# Designing a minibinder against an Enterobacterales plasmid stabilization protein

Target sequence: MEDDISLVWELNALNDREDIFEYLYEFSPISADRTDEIIESVEDILISSPLAGVCKEGIQGRCFILTSVPFNIYYDFDGRVIRILRVLHQKQQFPKLAASY

Starting binder: NSQVEKFFNENVKDNKPISISELPKIASSFVGEKLPEVDPEVQFEFKKDVRRLYAKKGKKEVSREELKEIFREAIELNKDYIEEVLSQ

A model of the two together, with the target as the first chain:
């Protein structure tokens, strides 16, 4: 890993992970654990490739699409720190920049 | 060990099985009461280990004794960061 790139989970993203786990656990403890392991694995991916997520219009930062679970990782990267902002279901949308009046 | 027992005696008084829906409140109470000065990321890792150990039981509910065992195991997994705090 490169020494100058670090990654943090913002509190909202940690809360998202807890909410996803809690929801999935009611249906399948195995699925809940596996899903969070896959979400967590994004750390290694983004540290290795901080620009792997796509920029989307109306969203500050980037969105990394997980393929094996139905969740997207919203993060930004300032050249030194990757900040994971939200973990949202594919049918949820990251709140758009405050462009509405 | 004695902090887990003390916490459960004060905060988890019923002998009824404990479901996953109760776990976030119980784990957050433990962290707030026993680990308030620990970095938030370490607090999250502790709660994550509790959740994953709970999930390994393959049950939707665990006994009070099983949950205490889960907490003790999660403490052991994080001992480098939290053991000093809990030894007080």

All structures and binding outcomes here are computed predictions that only experiments could confirm.

## Binder helix 3 and the target's aromatic residues

Trial 1 applies R51I/R52K to the starting design, and predicted binding is reduced. Originally, binder R51 lies against target E18 and F21 and forms a salt bridge with E18, while binder R52 pairs with target D33, D36 and E40. The variant cannot be placed reliably, and neither mutation can be blamed alone. The starting design remains the template, the best design so far, on which the next trial builds.

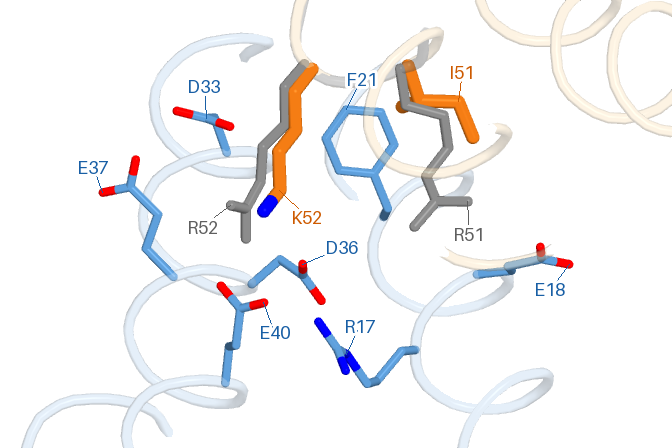
R51I/R52K overlaid on the earlier pose near target E18, F21, D33, D36 and E40, with old side chains gray, new ones orange and target residues blue. These views use one predicted model apiece and draw its polar contacts as dashes; the text counts only contacts that most of the models share.

Trial 2 makes R51M, and the modelled interface improves. Methionine gives up the salt bridge to target E18, but rests against target F21, E22 and Y25 and makes a backbone hydrogen bond to Y25. The binder shifts, bringing its F44 onto target F21 and off L14, and separating its K48 from target E40. A flexible, nonpolar side chain plausibly suits these aromatic rings better than a charged one. R51M enters the template.

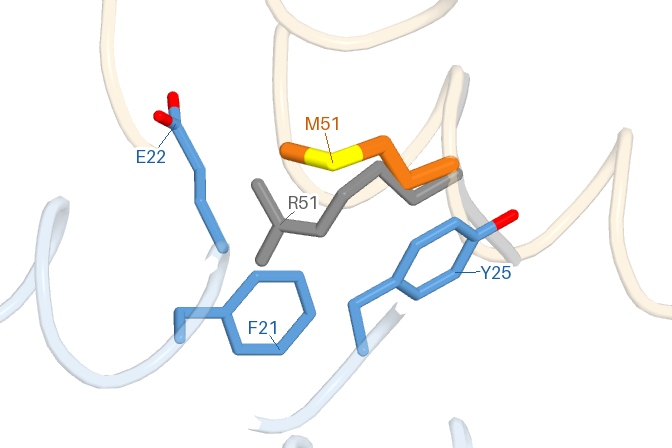
R51M with target F21, E22 and Y25, the old binder overlaid on the new pose.

In trial 3, F44N/R52H greatly reduces predicted binding. Binder F44 had covered target R17, E18, F21 and D36, and binder R52 had paired with target D33. No dependable bound arrangement emerges. Asparagine offers less nonpolar surface and histidine is mostly uncharged, so either mutation could contribute.

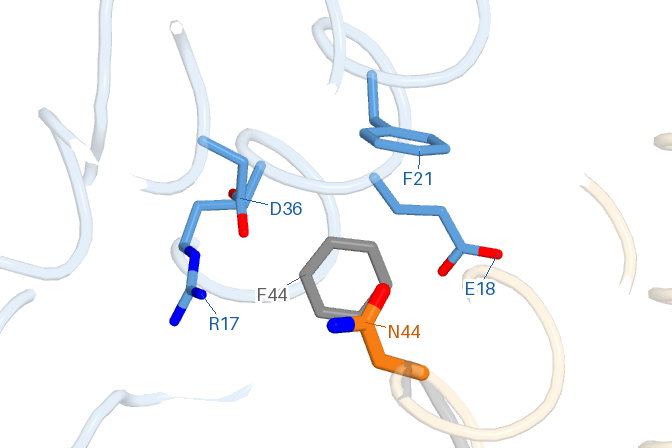
F44N overlaid on the earlier pose, with target R17, E18, F21 and D36.

## The binder's N-terminal loop

With S2E in trial 4, the modelled interface deteriorates. Neither serine nor glutamate keeps a stable contact with the target from this loop. Elsewhere, binder E41 moves toward target L14 and away from the like charges of E40 and E43. These contacts do not explain the loss, and S2 stays.

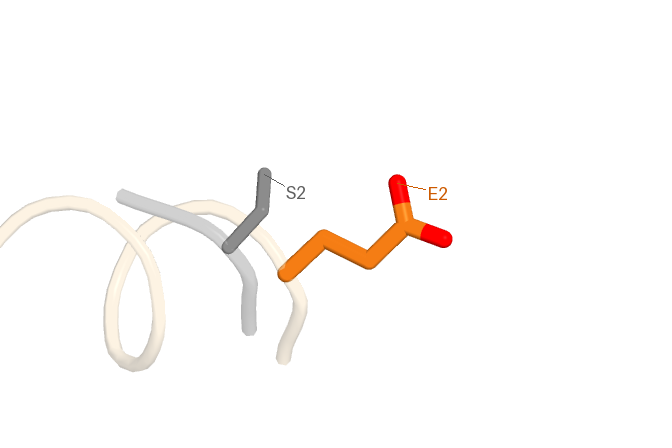
S2E, with no target residue near enough to show.

## Binder helix 3 opposite target R17, F21 and D36

Trial 5 introduces F44Y, which reduces predicted binding. Tyrosine still touches target R17, E18 and D36 and adds a hydrogen bond to D36, but loses target F21. Binder K47 also loses its packing against target E18 and its salt bridge to E22. The new hydrogen bond apparently does not repay these losses.

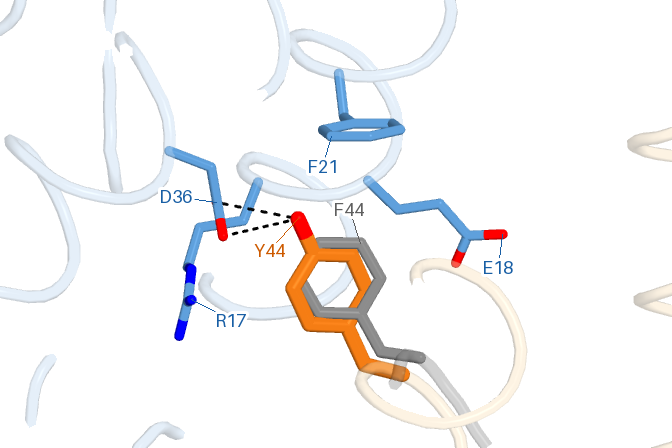
F44Y beside target R17, E18, F21 and D36.

Trial 6 combines M51R/V85L, and predicted binding is reduced. The restored arginine touches only target F21, losing methionine's contacts with E22 and Y25, and the binder shifts so that its F44 leaves target F21 and D36. Binder position 85, in helix 4, has no lasting target contact before or after. Given trial 2, the reversal at 51 is the likelier cause, although V85L is not tested alone.

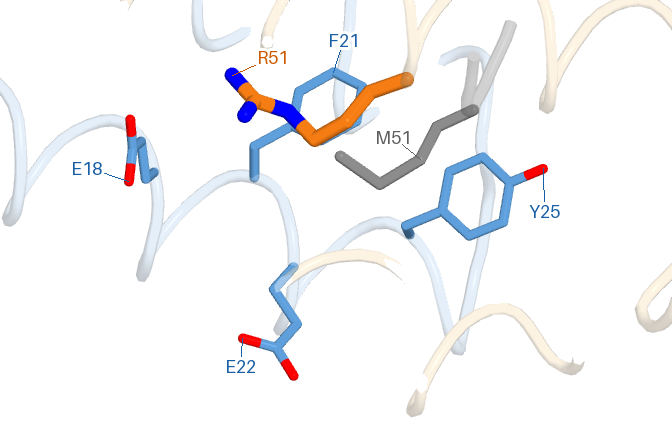
M51R beside target E18, F21, E22 and Y25.

Under F44D in trial 7, the modelled interface deteriorates sharply. The ring that lay across target R17, E18, F21 and D36 is gone, and the binder's placement becomes uncertain. Aspartate probably costs twice, removing nonpolar surface and putting a negative charge near target E18 and D36.

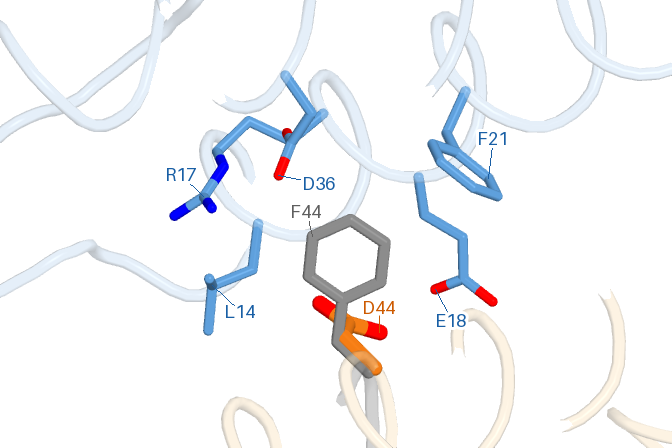
F44D overlaid on the earlier pose, with target L14, R17, E18, F21 and D36.

Trial 8 pairs F44R/K48A, and predicted binding is greatly reduced. Besides the ring at 44, this removes binder K48, which lies near target R17, leans on F21 and forms a salt bridge with D36. The variant has no trustworthy pose. Arginine may be repelled by target R17, and alanine cannot pair with D36, but the two effects cannot be separated.

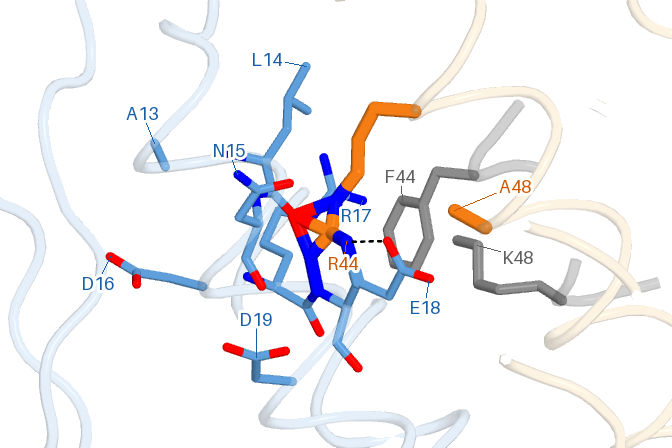
F44R/K48A with the target stretch from A13 to D19.

E45D, in trial 9, leaves predicted binding essentially unchanged. Binder E45 sits near the like charge of target E40, whereas the shorter aspartate makes no persistent contact. Binder E41 also gains contact with target L14. Any repulsion relieved seems to matter little, and the template keeps E45.

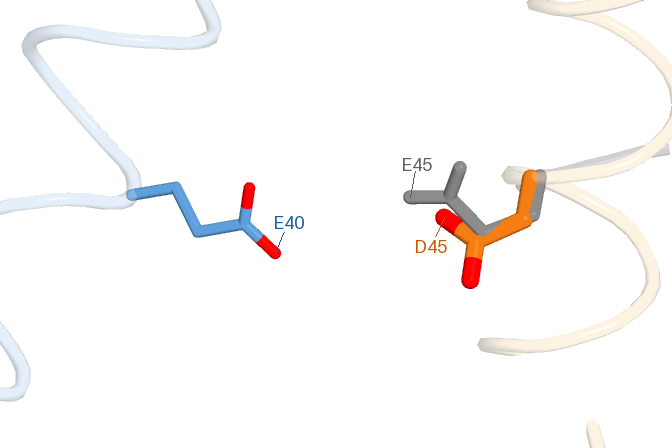
E45D beside target E40.

Trial 10 makes K48I, and the modelled interface deteriorates. Isoleucine keeps the contact with target F21 and removes a positive charge near target R17, but forfeits the salt bridge to D36. Binder F44 also leaves target F21. New contacts, of binder I20 with target P29 and of binder E41 and F44 with target L14, evidently do not compensate.

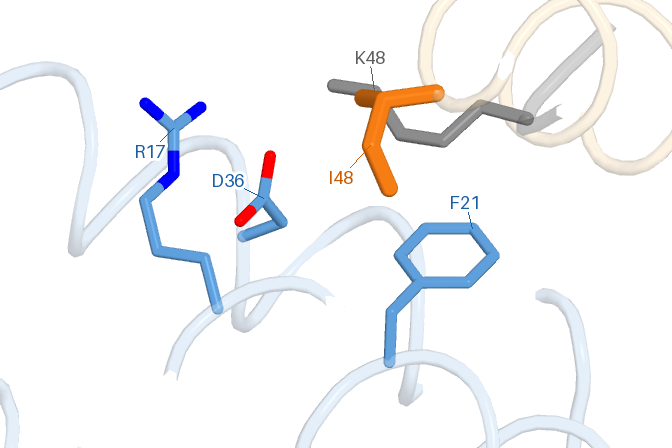
K48I with target R17, F21 and D36.

In trial 11, K48V reduces predicted binding. The short valine retains none of lysine's contacts, and binder F44 loses its hold on target F21 and D36.

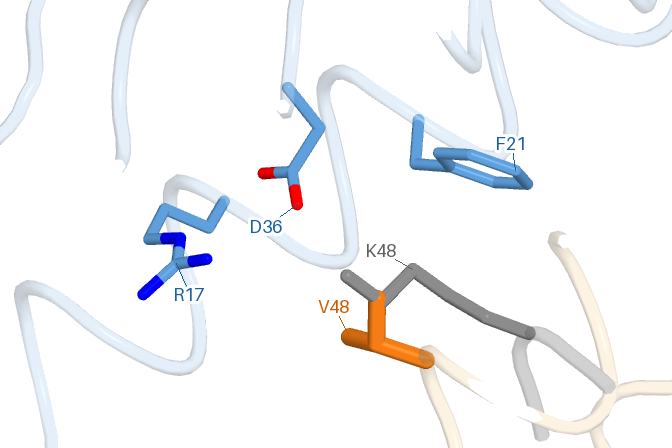
K48V with target R17, F21 and D36.

Trial 12 tests K48L, and predicted binding is again reduced. Leucine reaches target F21 but cannot pair with D36, and binder F44 loses both of those residues. All three nonpolar replacements lose the salt bridge and disturb F44, suggesting that lysine supplies an attraction that also helps position the helix. The template still carries only R51M.

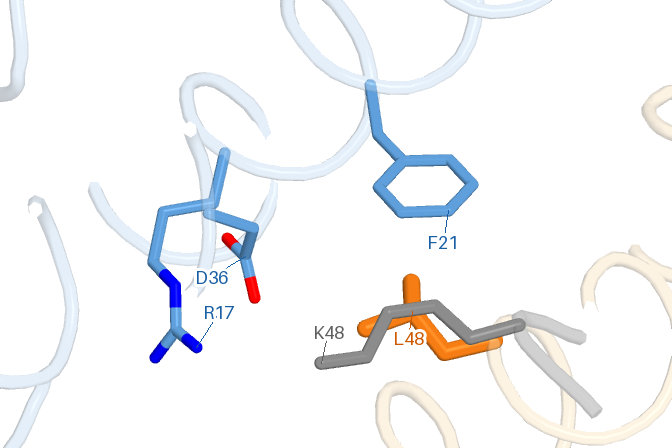
K48L with target R17, F21 and D36.

Trial 13 combines F44L/R52K, and predicted binding is improved. Leucine keeps the contacts with target R17 and E18, though not those with F21 and D36. Lysine at 52 preserves the salt bridge to target D33 and now lies against both D33 and F21. Binder K48 settles against target D36 and binder E41 against target L14, although binder E45 nears the like charge of target D36.

Position 44 therefore need not be aromatic, at least alongside K52, which may make up for the lost contact with target F21. Neither mutation can be credited alone, and both join the template.

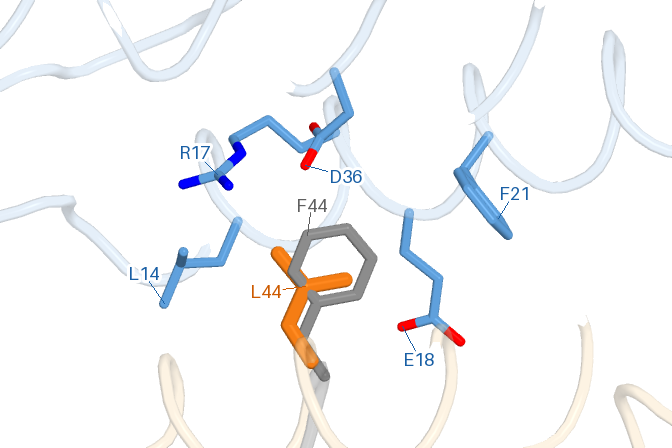
F44L among target L14, R17, E18, F21 and D36.

## Contacts with target L14, E18 and Y25

With E41D/K47M in trial 14, the modelled interface deteriorates severely. In the template's helix 3, E41 touches target L14 near the acidic E40 and E43, while binder K47 lies against target E18 and forms a salt bridge with it. The variant cannot be positioned with confidence. Losing that salt bridge is a plausible cause, but the shorter acid at 41 may contribute.

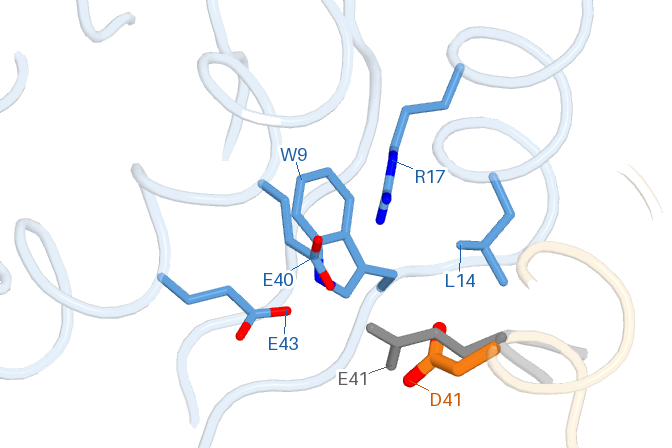
E41D overlaid on the earlier pose, with target W9, L14, R17, E40 and E43.

Trial 15 makes E41S, with no appreciable change in predicted binding. Serine still touches target L14 and removes the negative charge near target E40 and E43. The charge at binder position 41 thus appears dispensable, but the template retains E41.

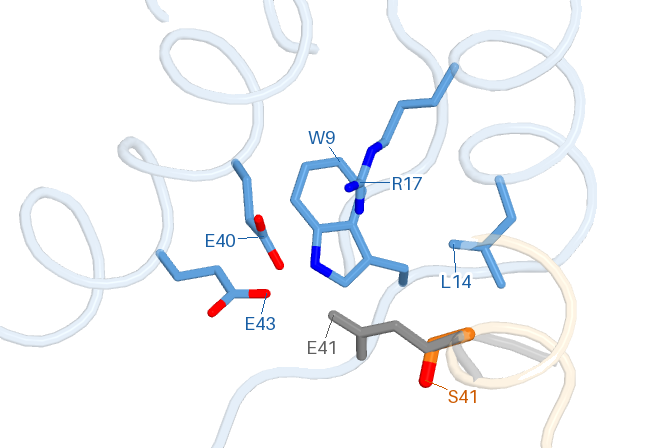
E41S with target W9, L14, R17, E40 and E43.

Trial 16 introduces I20E in binder helix 2, and the modelled interface improves. Isoleucine simply rests against target Y25, whereas glutamate keeps that contact and adds a hydrogen bond to it. Tyrosine offers both a ring and polar groups, so the gain probably comes from a side chain able to engage both. I20E is carried forward.

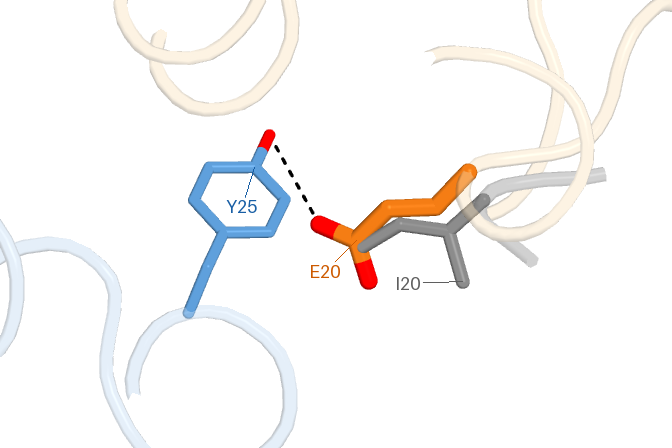
I20E beside target Y25.

## The interface as a whole

The best design carries I20E/F44L/R51M/R52K. Its predicted binding is greatly improved over the start, and its interface is modelled with confidence.

Final binder: NSQVEKFFNENVKDNKPISESELPKIASSFVGEKLPEVDPEVQLEFKKDVMKLYAKKGKKEVSREELKEIFREAIELNKDYIEEVLSQ

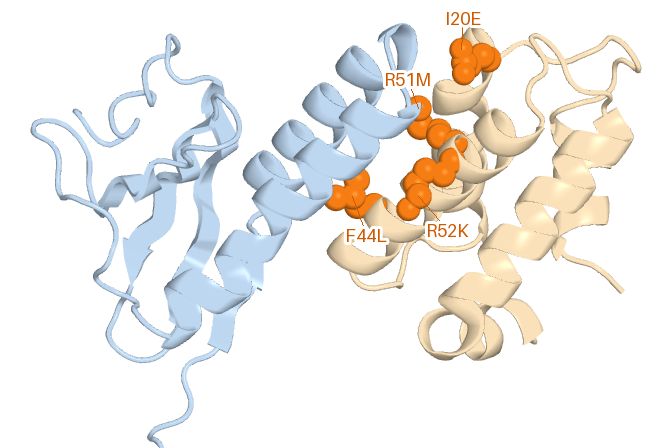
The final complex, with the target pale blue, the binder pale orange and side chains that differ from the start as orange spheres.

The predictions favor a binder that covers target F21 and Y25 while pairing with the acids around them. On helix 3, that means flexible, nonpolar methionine at 51 against target F21, E22 and Y25, with binder A55 alongside on target Y25 and P29. Binder position 44 favors a hydrophobic side chain over target R17 and E18, either phenylalanine or, together with K52, leucine. Binder lysines 47, 48 and 52 pair with target E18, D36 and D33 respectively, with the clearest evidence for K48. From helix 2, glutamate at 20 both touches and hydrogen bonds to target Y25.

In the binder, the predictions argue against aspartate or tyrosine at 44, branched nonpolar residues at 48, arginine in place of methionine at 51 and, for unclear reasons, glutamate at 2. Asparagine or arginine at 44 and methionine at 47 are also suspect, though tested only in double mutations. Easing the like-charge contacts at binder 41 or 45 brings no predicted gain in the templates tested, and in the final model both glutamates form salt bridges with target R17.